The target is a DUF4277 domain-containing protein from Actinomycetota.

Target sequence: MVKTRVMYGPPSVEKALGSLPMIADFCGRLGIAGVVDGLWPIREVARVSHGQVVEALIANRLTSPASVVRLENWARCWAVPEVLGIEPDALNDYRVGRLLLVLIRWSRVIRRS

Starting minibinder: MKYIRFYFGSSRRARRAARRMYRYARRKGIYAEFYLKHRKGRPPVYLVKLGPHPDRRELYDRLERKYRKHIEEVEEE

The predicted pose of the binder on its target:
Amino acid sequence: MVKTRVMYGPPSVEKALGSLPMIADFCGRLGIAGVVDGLWPIREVARVSHGQVVEALIANRLTSPASVVRLENWARCWAVPEVLGIEPDALNDYRVGRLLLVLIRWSRVIRRS
Amino acid sequence: MKYIRFYFGSSRRARRAARRMYRYARRKGIYAEFYLKHRKGRPPVYLVKLGPHPDRRELYDRLERKYRKHIEEVEEE
Repeated sequence: MVKTRVMYGPPSVEKALGSLPMIADFCGRLGIAGVVDGLWPIREVARVSHGQVVEALIANRLTSPASVVRLENWARCWAVPEVLGIEPDALNDYRVGRLLLVLIRWSRVIRRS
Repeated sequence: MKYIRFYFGSSRRARRAARRMYRYARRKGIYAEFYLKHRKGRPPVYLVKLGPHPDRRELYDRLERKYRKHIEEVEEE
């Protein structure tokens, strides 16, 4: 069988993969999203769970440690939808902020006990 | 300074092969990038870009032969 070559080299978009597939595999095997979602289930219409945002944050920090790029912008340049199933605009600052507020409230509960 | 690009297929097997080449290169200290390249009207292809290593020419030929069934195109920059 003869492989079909990509013939007409139209403009293309290259999205970084790097270690993203390996990081996604590790997060899946560790059950990180499941733990996060069990602790803080999302109760409103949300495009992504808290667990998915945590996984995106982990992947962002492990793939771009020197970068201070917003999470949404990183997700547009890396193959985040293809690997993590998360659309970049679901990782806007408001959504990330909501996760951080949940974590802050949880830390105060632990401290009281 | 010249890079070599290996364009793999779109399948899950092609992804695994490309990732394997990428990880191998990183373990050997070879500059490597691993990308998903979108094409008009076609499924995306996996792309591994390896750095310029004149002393590694034989290695790159071996890598190309090892993964030949999964590589659609090879391009030098």

Every structure and outcome here is a computed prediction, not a laboratory measurement.

The starting binder has no reliable placement on the target, and so no contacts to assign. What does R19→Y, in its first helix, do?

Result: The modelled interface improves, and this variant becomes the baseline. Y19 rests against target M22, whose nonpolar side chain probably suits an aromatic ring better than a charged arginine.

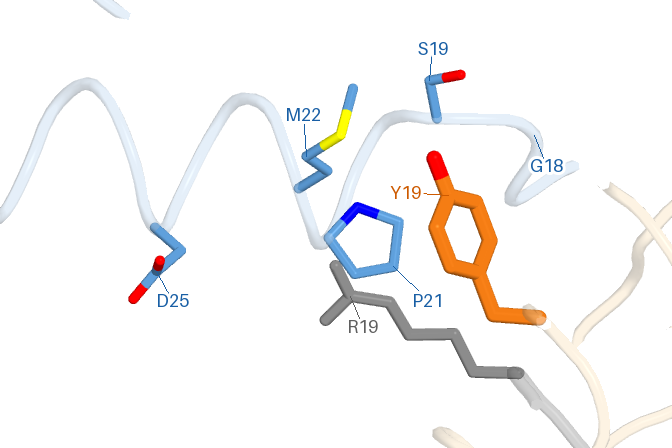
R19→Y near target P21, M22 and D25, with the old side chain gray, the new one orange and target residues blue. Here and below, any dashes link polar atoms that lie close in one sampled model; the discussion ignores those that don't recur across predictions.

In binder strand 2, Y35 touches target E14, K15 and A16, while L36 touches target L17, A79 and E82 and forms a backbone hydrogen bond with K15. In strand 3, L47 meets target E14. How does Y35→F/L36→F/L47→F fare?

Result: The combination is computed to be unfavorable. Most contacts persist, but F36 loses target A79. A ring may fit there less well than leucine, though the three effects cannot be separated.

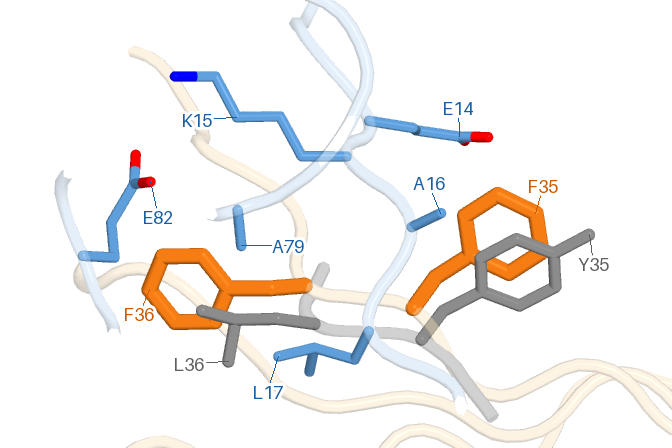
Y35→F and L36→F with target E14 to L17, A79 and E82.

Binder F34, also in strand 2, lies against target L17 and G18 and hydrogen-bonds to both, backbone to backbone. What follows from F34→A?

Result: The substitution is expected to hurt, and the binder's placement becomes uncertain. Alanine has the same backbone groups, so the ring's packing probably supports the pairing.

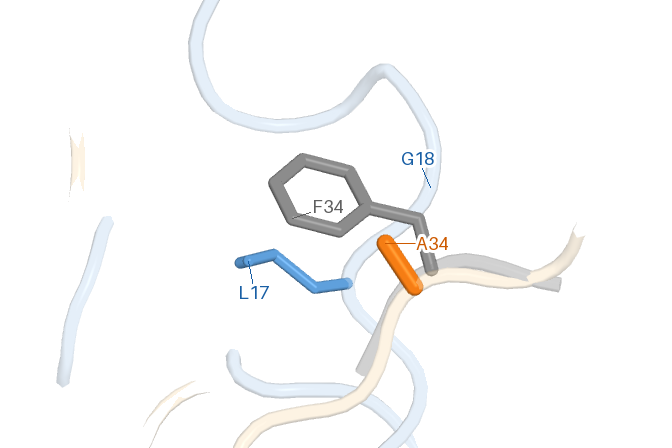
F34→A beside target L17 and G18.

What about Y19→S/F34→L/L36→E, which changes the binder residue on target M22 and two that touch target L17?

Result: The modelled interface deteriorates sharply, leaving no dependable arrangement. Lost aromatic surface could contribute, as could a negative charge near target E82.

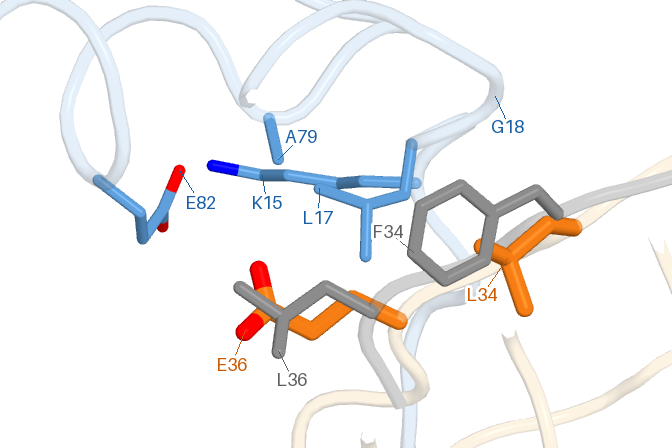
F34→L and L36→E with target K15, L17, G18, A79 and E82.

Binder R15, in helix 1, touches target P21, L36 sits against target L17, A79 and E82, and the binder's loop residue K40 grazes target P10. Does R15→Q/L36→Q/K40→V help or hurt?

Result: It is expected to hurt. The binder shifts, Q15 only skims target P21, Q36 loses target A79, and binder H38 loses its hydrogen bond to target E82. V40 still grazes target P10. Poorer packing is a plausible cause.

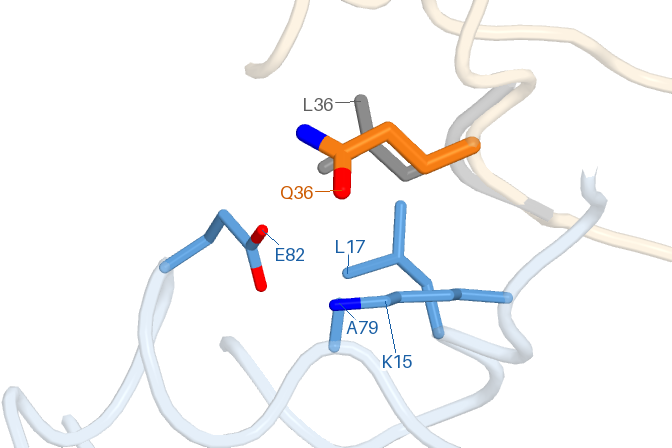
L36→Q among target K15, L17, A79 and E82.

Suppose the ring against target L17 and G18 gives way to a long, charged side chain. What does F34→R do?

Result: It is computed to be strongly unfavorable, and no reliable placement remains. Leucine and glycine have no charge to balance arginine's, which may explain the cost.

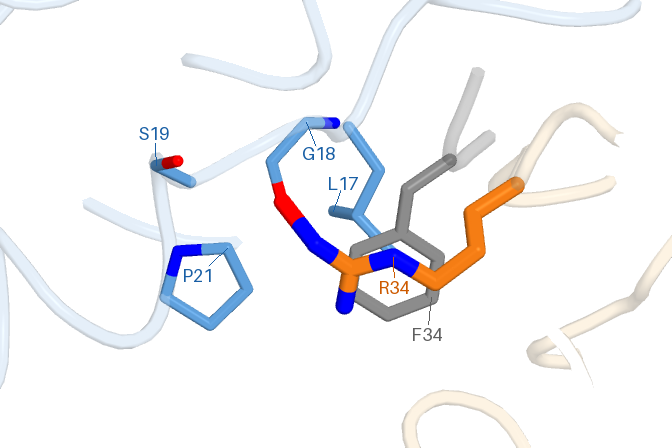
F34→R near target L17, G18, S19 and P21.

Binder R23, in helix 1, brushes target M22, F34 covers target L17 and G18, and K37, in strand 2, touches target S12 and E14. Where does R23→Q/F34→Y/K37→H lead?

Result: The modelled interface deteriorates. Y34 keeps the contacts of F34, but Q23 has no lasting partner and H37 loses target S12. No single substitution can be blamed from this variant.

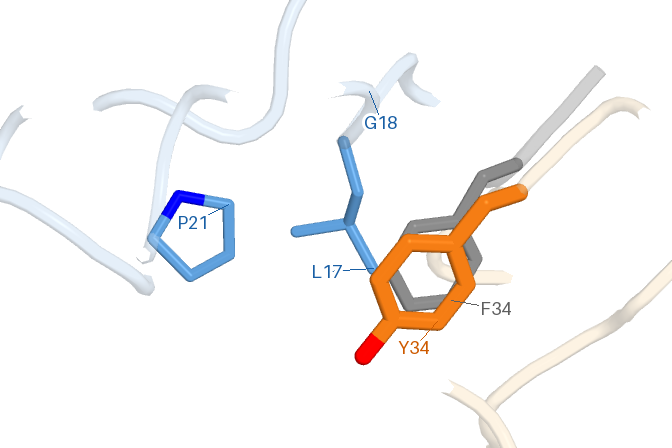
F34→Y with target L17, G18 and P21.

Binder H38 pairs its backbone with target V13, touches target K15 and hydrogen-bonds to target E82. What if it changes along with the residues on target P21 and A79, in R15→M/L36→F/H38→V?

Result: The set is expected to hurt considerably, and the binder cannot be placed with confidence. An earlier variant containing L36→F stayed in place, so that substitution alone seems an insufficient explanation.

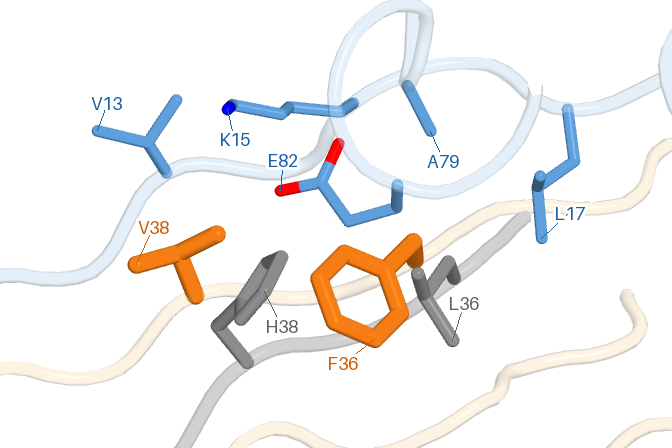
L36→F and H38→V with target V13, K15, L17, A79 and E82.

Binder Y19 meets target M22, F34 meets target L17 and G18, and K37 meets target S12 and E14. How does Y19→D/F34→M/K37→F compare with the baseline?

Result: It is computed to be unfavorable. M34 and F37 retain those partners, while D19 makes no consistent contact. Losing the ring on target M22 is a likely contributor.

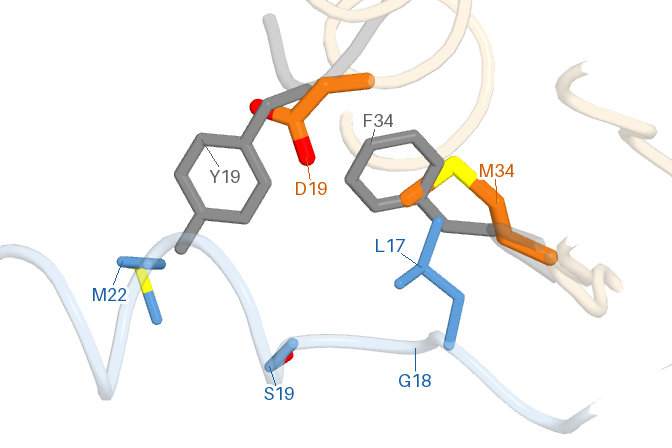
Y19→D and F34→M near target L17, G18, S19 and M22.

What does F34→Y do alone, adding just a hydroxyl to the ring on target L17 and G18?

Result: The modelled interface deteriorates, so the baseline still carries only R19→Y. The contacts are unchanged and do not explain why; perhaps the site accommodates a polar tip poorly.

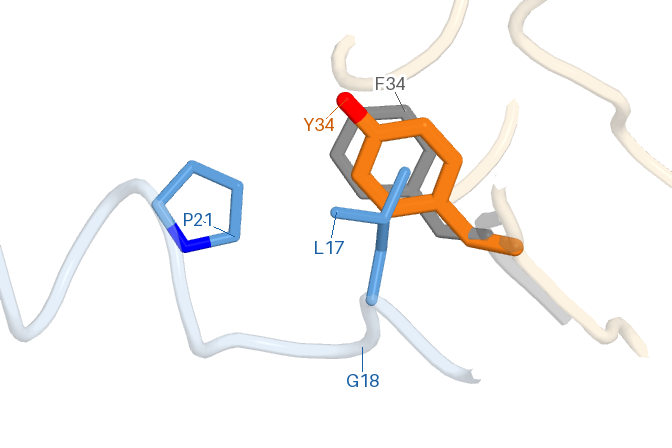
F34→Y beside target L17, G18 and P21.

Binder R5, in strand 1, forms a salt bridge with target E14, Y35 spans target E14 to A16, and V74, in binder strand 4, has no regular partner. What comes of R5→Y/Y35→L/V74→I?

Result: The variant is computed to be favorable, and all three substitutions enter the baseline. The binder shifts, bringing its R39 against target Y8. L35 touches target A16, while Y5 and I74 make no stable contact. With the salt bridge gone, the local contacts do not explain the gain, which may come from the repositioning.

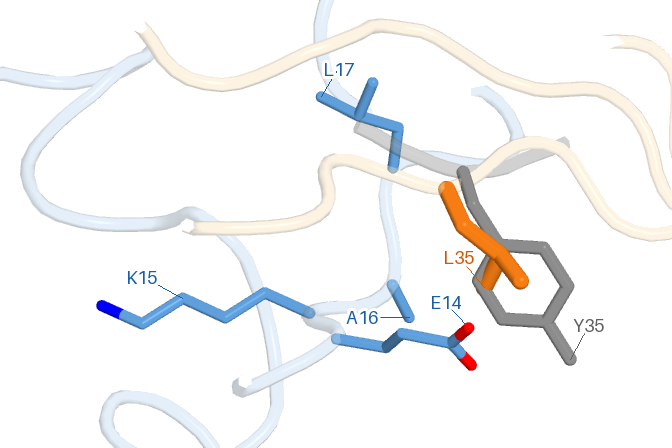
Y35→L opposite target E14, K15, A16 and L17.

Binder E76, in strand 4, has no persistent contact with the target. Does E76→Q matter?

Result: The modelled interface improves, and Q76 is kept. It touches target V2 and forms backbone hydrogen bonds with target K3 and R5. Glutamate could make the same bonds, so removing its charge presumably helps the acidic tail settle beside the nonpolar valine.

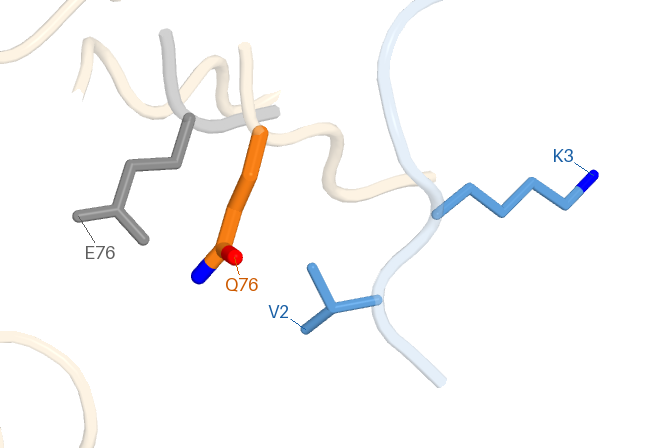
E76→Q with target V2 and K3.

Binder L35 now only brushes target E14 to L17. What happens when L35→G removes its side chain?

Result: This is computed to be highly unfavorable. G35 makes only glancing contacts, the binder moves, and its H38 trades backbone pairing with target V13 for contacts with target E14. Glycine's flexibility probably unsettles the strand.

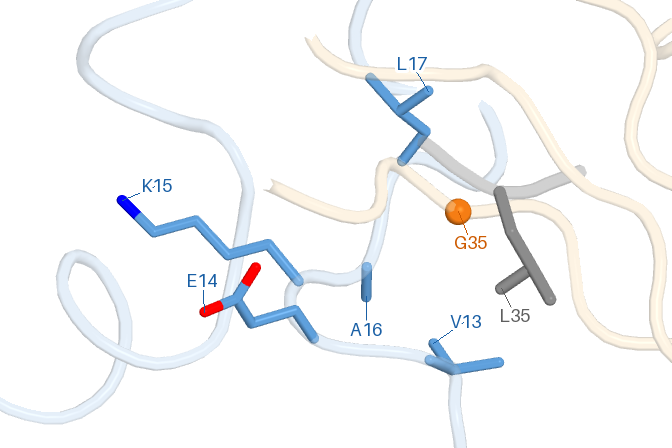
L35→G alongside target V13 to L17.

Binder Y22 reaches from helix 1 to target G18. What is the effect of Y22→S?

Result: It is expected to hurt. S22 has no lasting contact, probably because it is too short to reach the backbone surface that glycine leaves open.

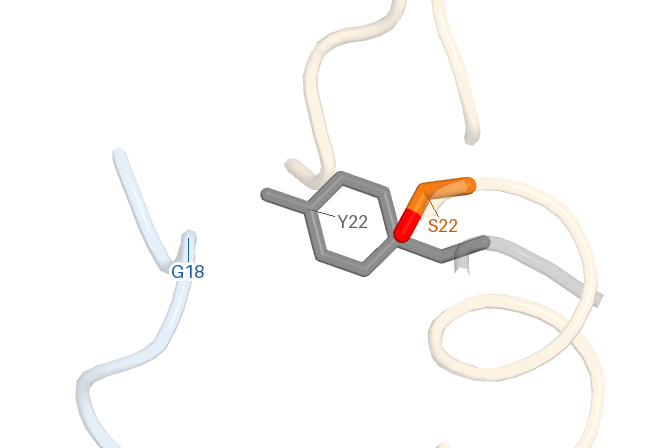
Y22→S near target G18.

In this baseline, binder R15 just grazes target P21. How does the charge-preserving R15→K do?

Result: The modelled interface is about as good as before, and the baseline stays. K15 of the binder sits more fully on target P21 and binder Y7 gains a hydrogen bond to target R5, but binder K37 loses target S12. These changes may cancel.

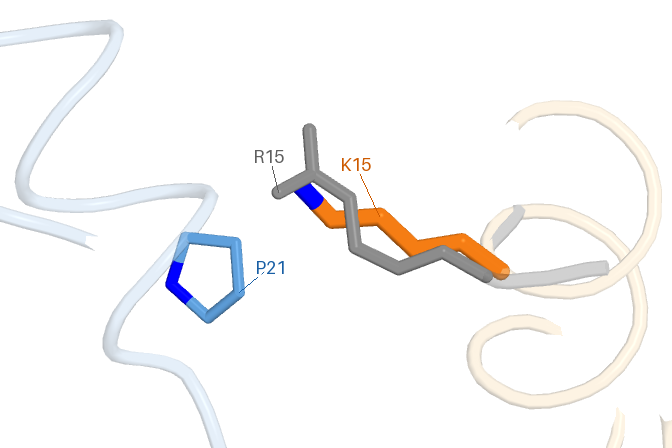
R15→K beside target P21.

Binder R23 skims target M22, H38 engages target V13, K15 and E82, and I74 now touches target V2 and pairs with target K3. What should we expect from R23→W/H38→K/I74→W?

Result: The modelled interface deteriorates. K38 gains a salt bridge with target E82 but lies near the like charge of target K15. W74 touches target M1 and loses its backbone pairing, and W23 only brushes target S19. Repulsion or lost pairing could outweigh the salt bridge.

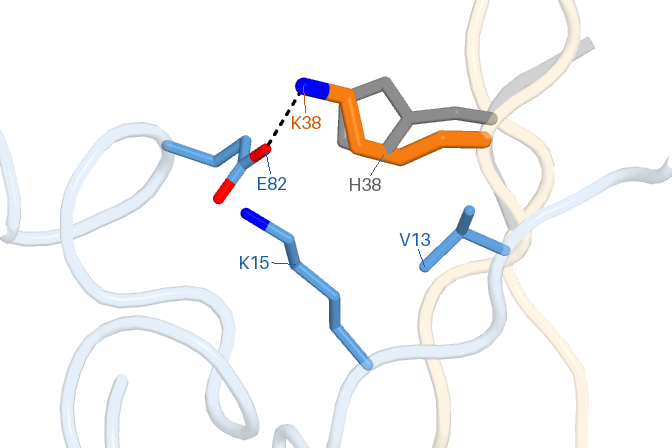
H38→K among target V13, K15 and E82.

Binder R15 lightly touches target P21, Y22 covers target G18, and H38 hydrogen-bonds to target E82. What does R15→M/Y22→W/H38→L bring?

Result: It is expected to help, and it becomes the baseline. M15 contacts target P21 and M22, and W22 stays on target G18. L38 loses the bond to target E82 but keeps its backbone pairing and adds packing against target V13. Binder Y7 and E77 gain contacts with target R5. Broader nonpolar contact may be the reason, though no substitution is isolated.

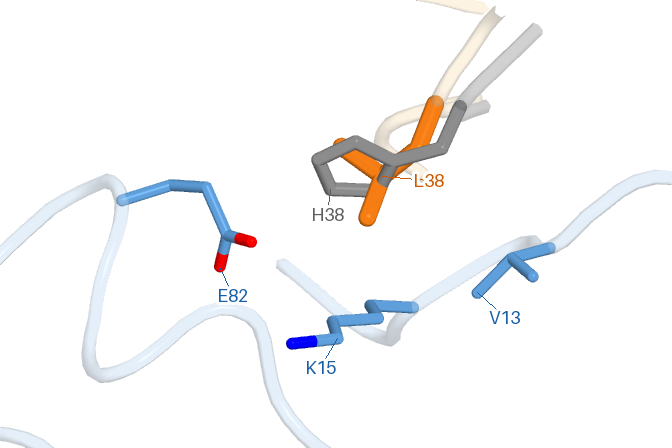
H38→L among target V13, K15 and E82.

This is the best design overall, computed to be far better than the start, with a confidently predicted interface. It carries R5→Y/R15→M/R19→Y/Y22→W/Y35→L/H38→L/V74→I/E76→Q.

Final sequence: MKYIYFYFGSSRRAMRAAYRMWRYARRKGIYAEFLLKLRKGRPPVYLVKLGPHPDRRELYDRLERKYRKHIEEIEQE

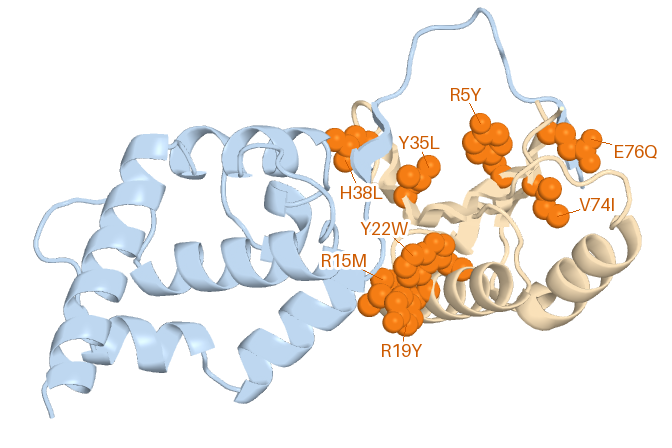
The final complex, with the target pale blue, the binder pale orange and side chains that differ from the start as orange spheres.

What, then, does this target want? The predictions favor backbone pairing along two stretches: binder positions 34, 36 and 38 against target V13 to G18, and positions 74 and 76 against target K3 and R5. Along the first, they favor phenylalanine at 34 and leucine at 36 and 38, though those leucines are judged only in combinations. Along the second, they favor neutral glutamine at 76, accompanied by isoleucine at 74 and salt bridges from binder E73 and E75 to target K3 and R5. On the helix, they favor aromatic rings at 19 and 22, covering target M22 and G18, with methionine at 15 fitting beside target P21.

The predictions argue against alanine, arginine or even tyrosine at binder position 34, glycine at 35 and serine at 22. Less certainly, because the evidence comes from combined substitutions, they also disfavor small polar residues at 19, polar or aromatic residues at 36, lysine or valine at 38, and tryptophan at 74.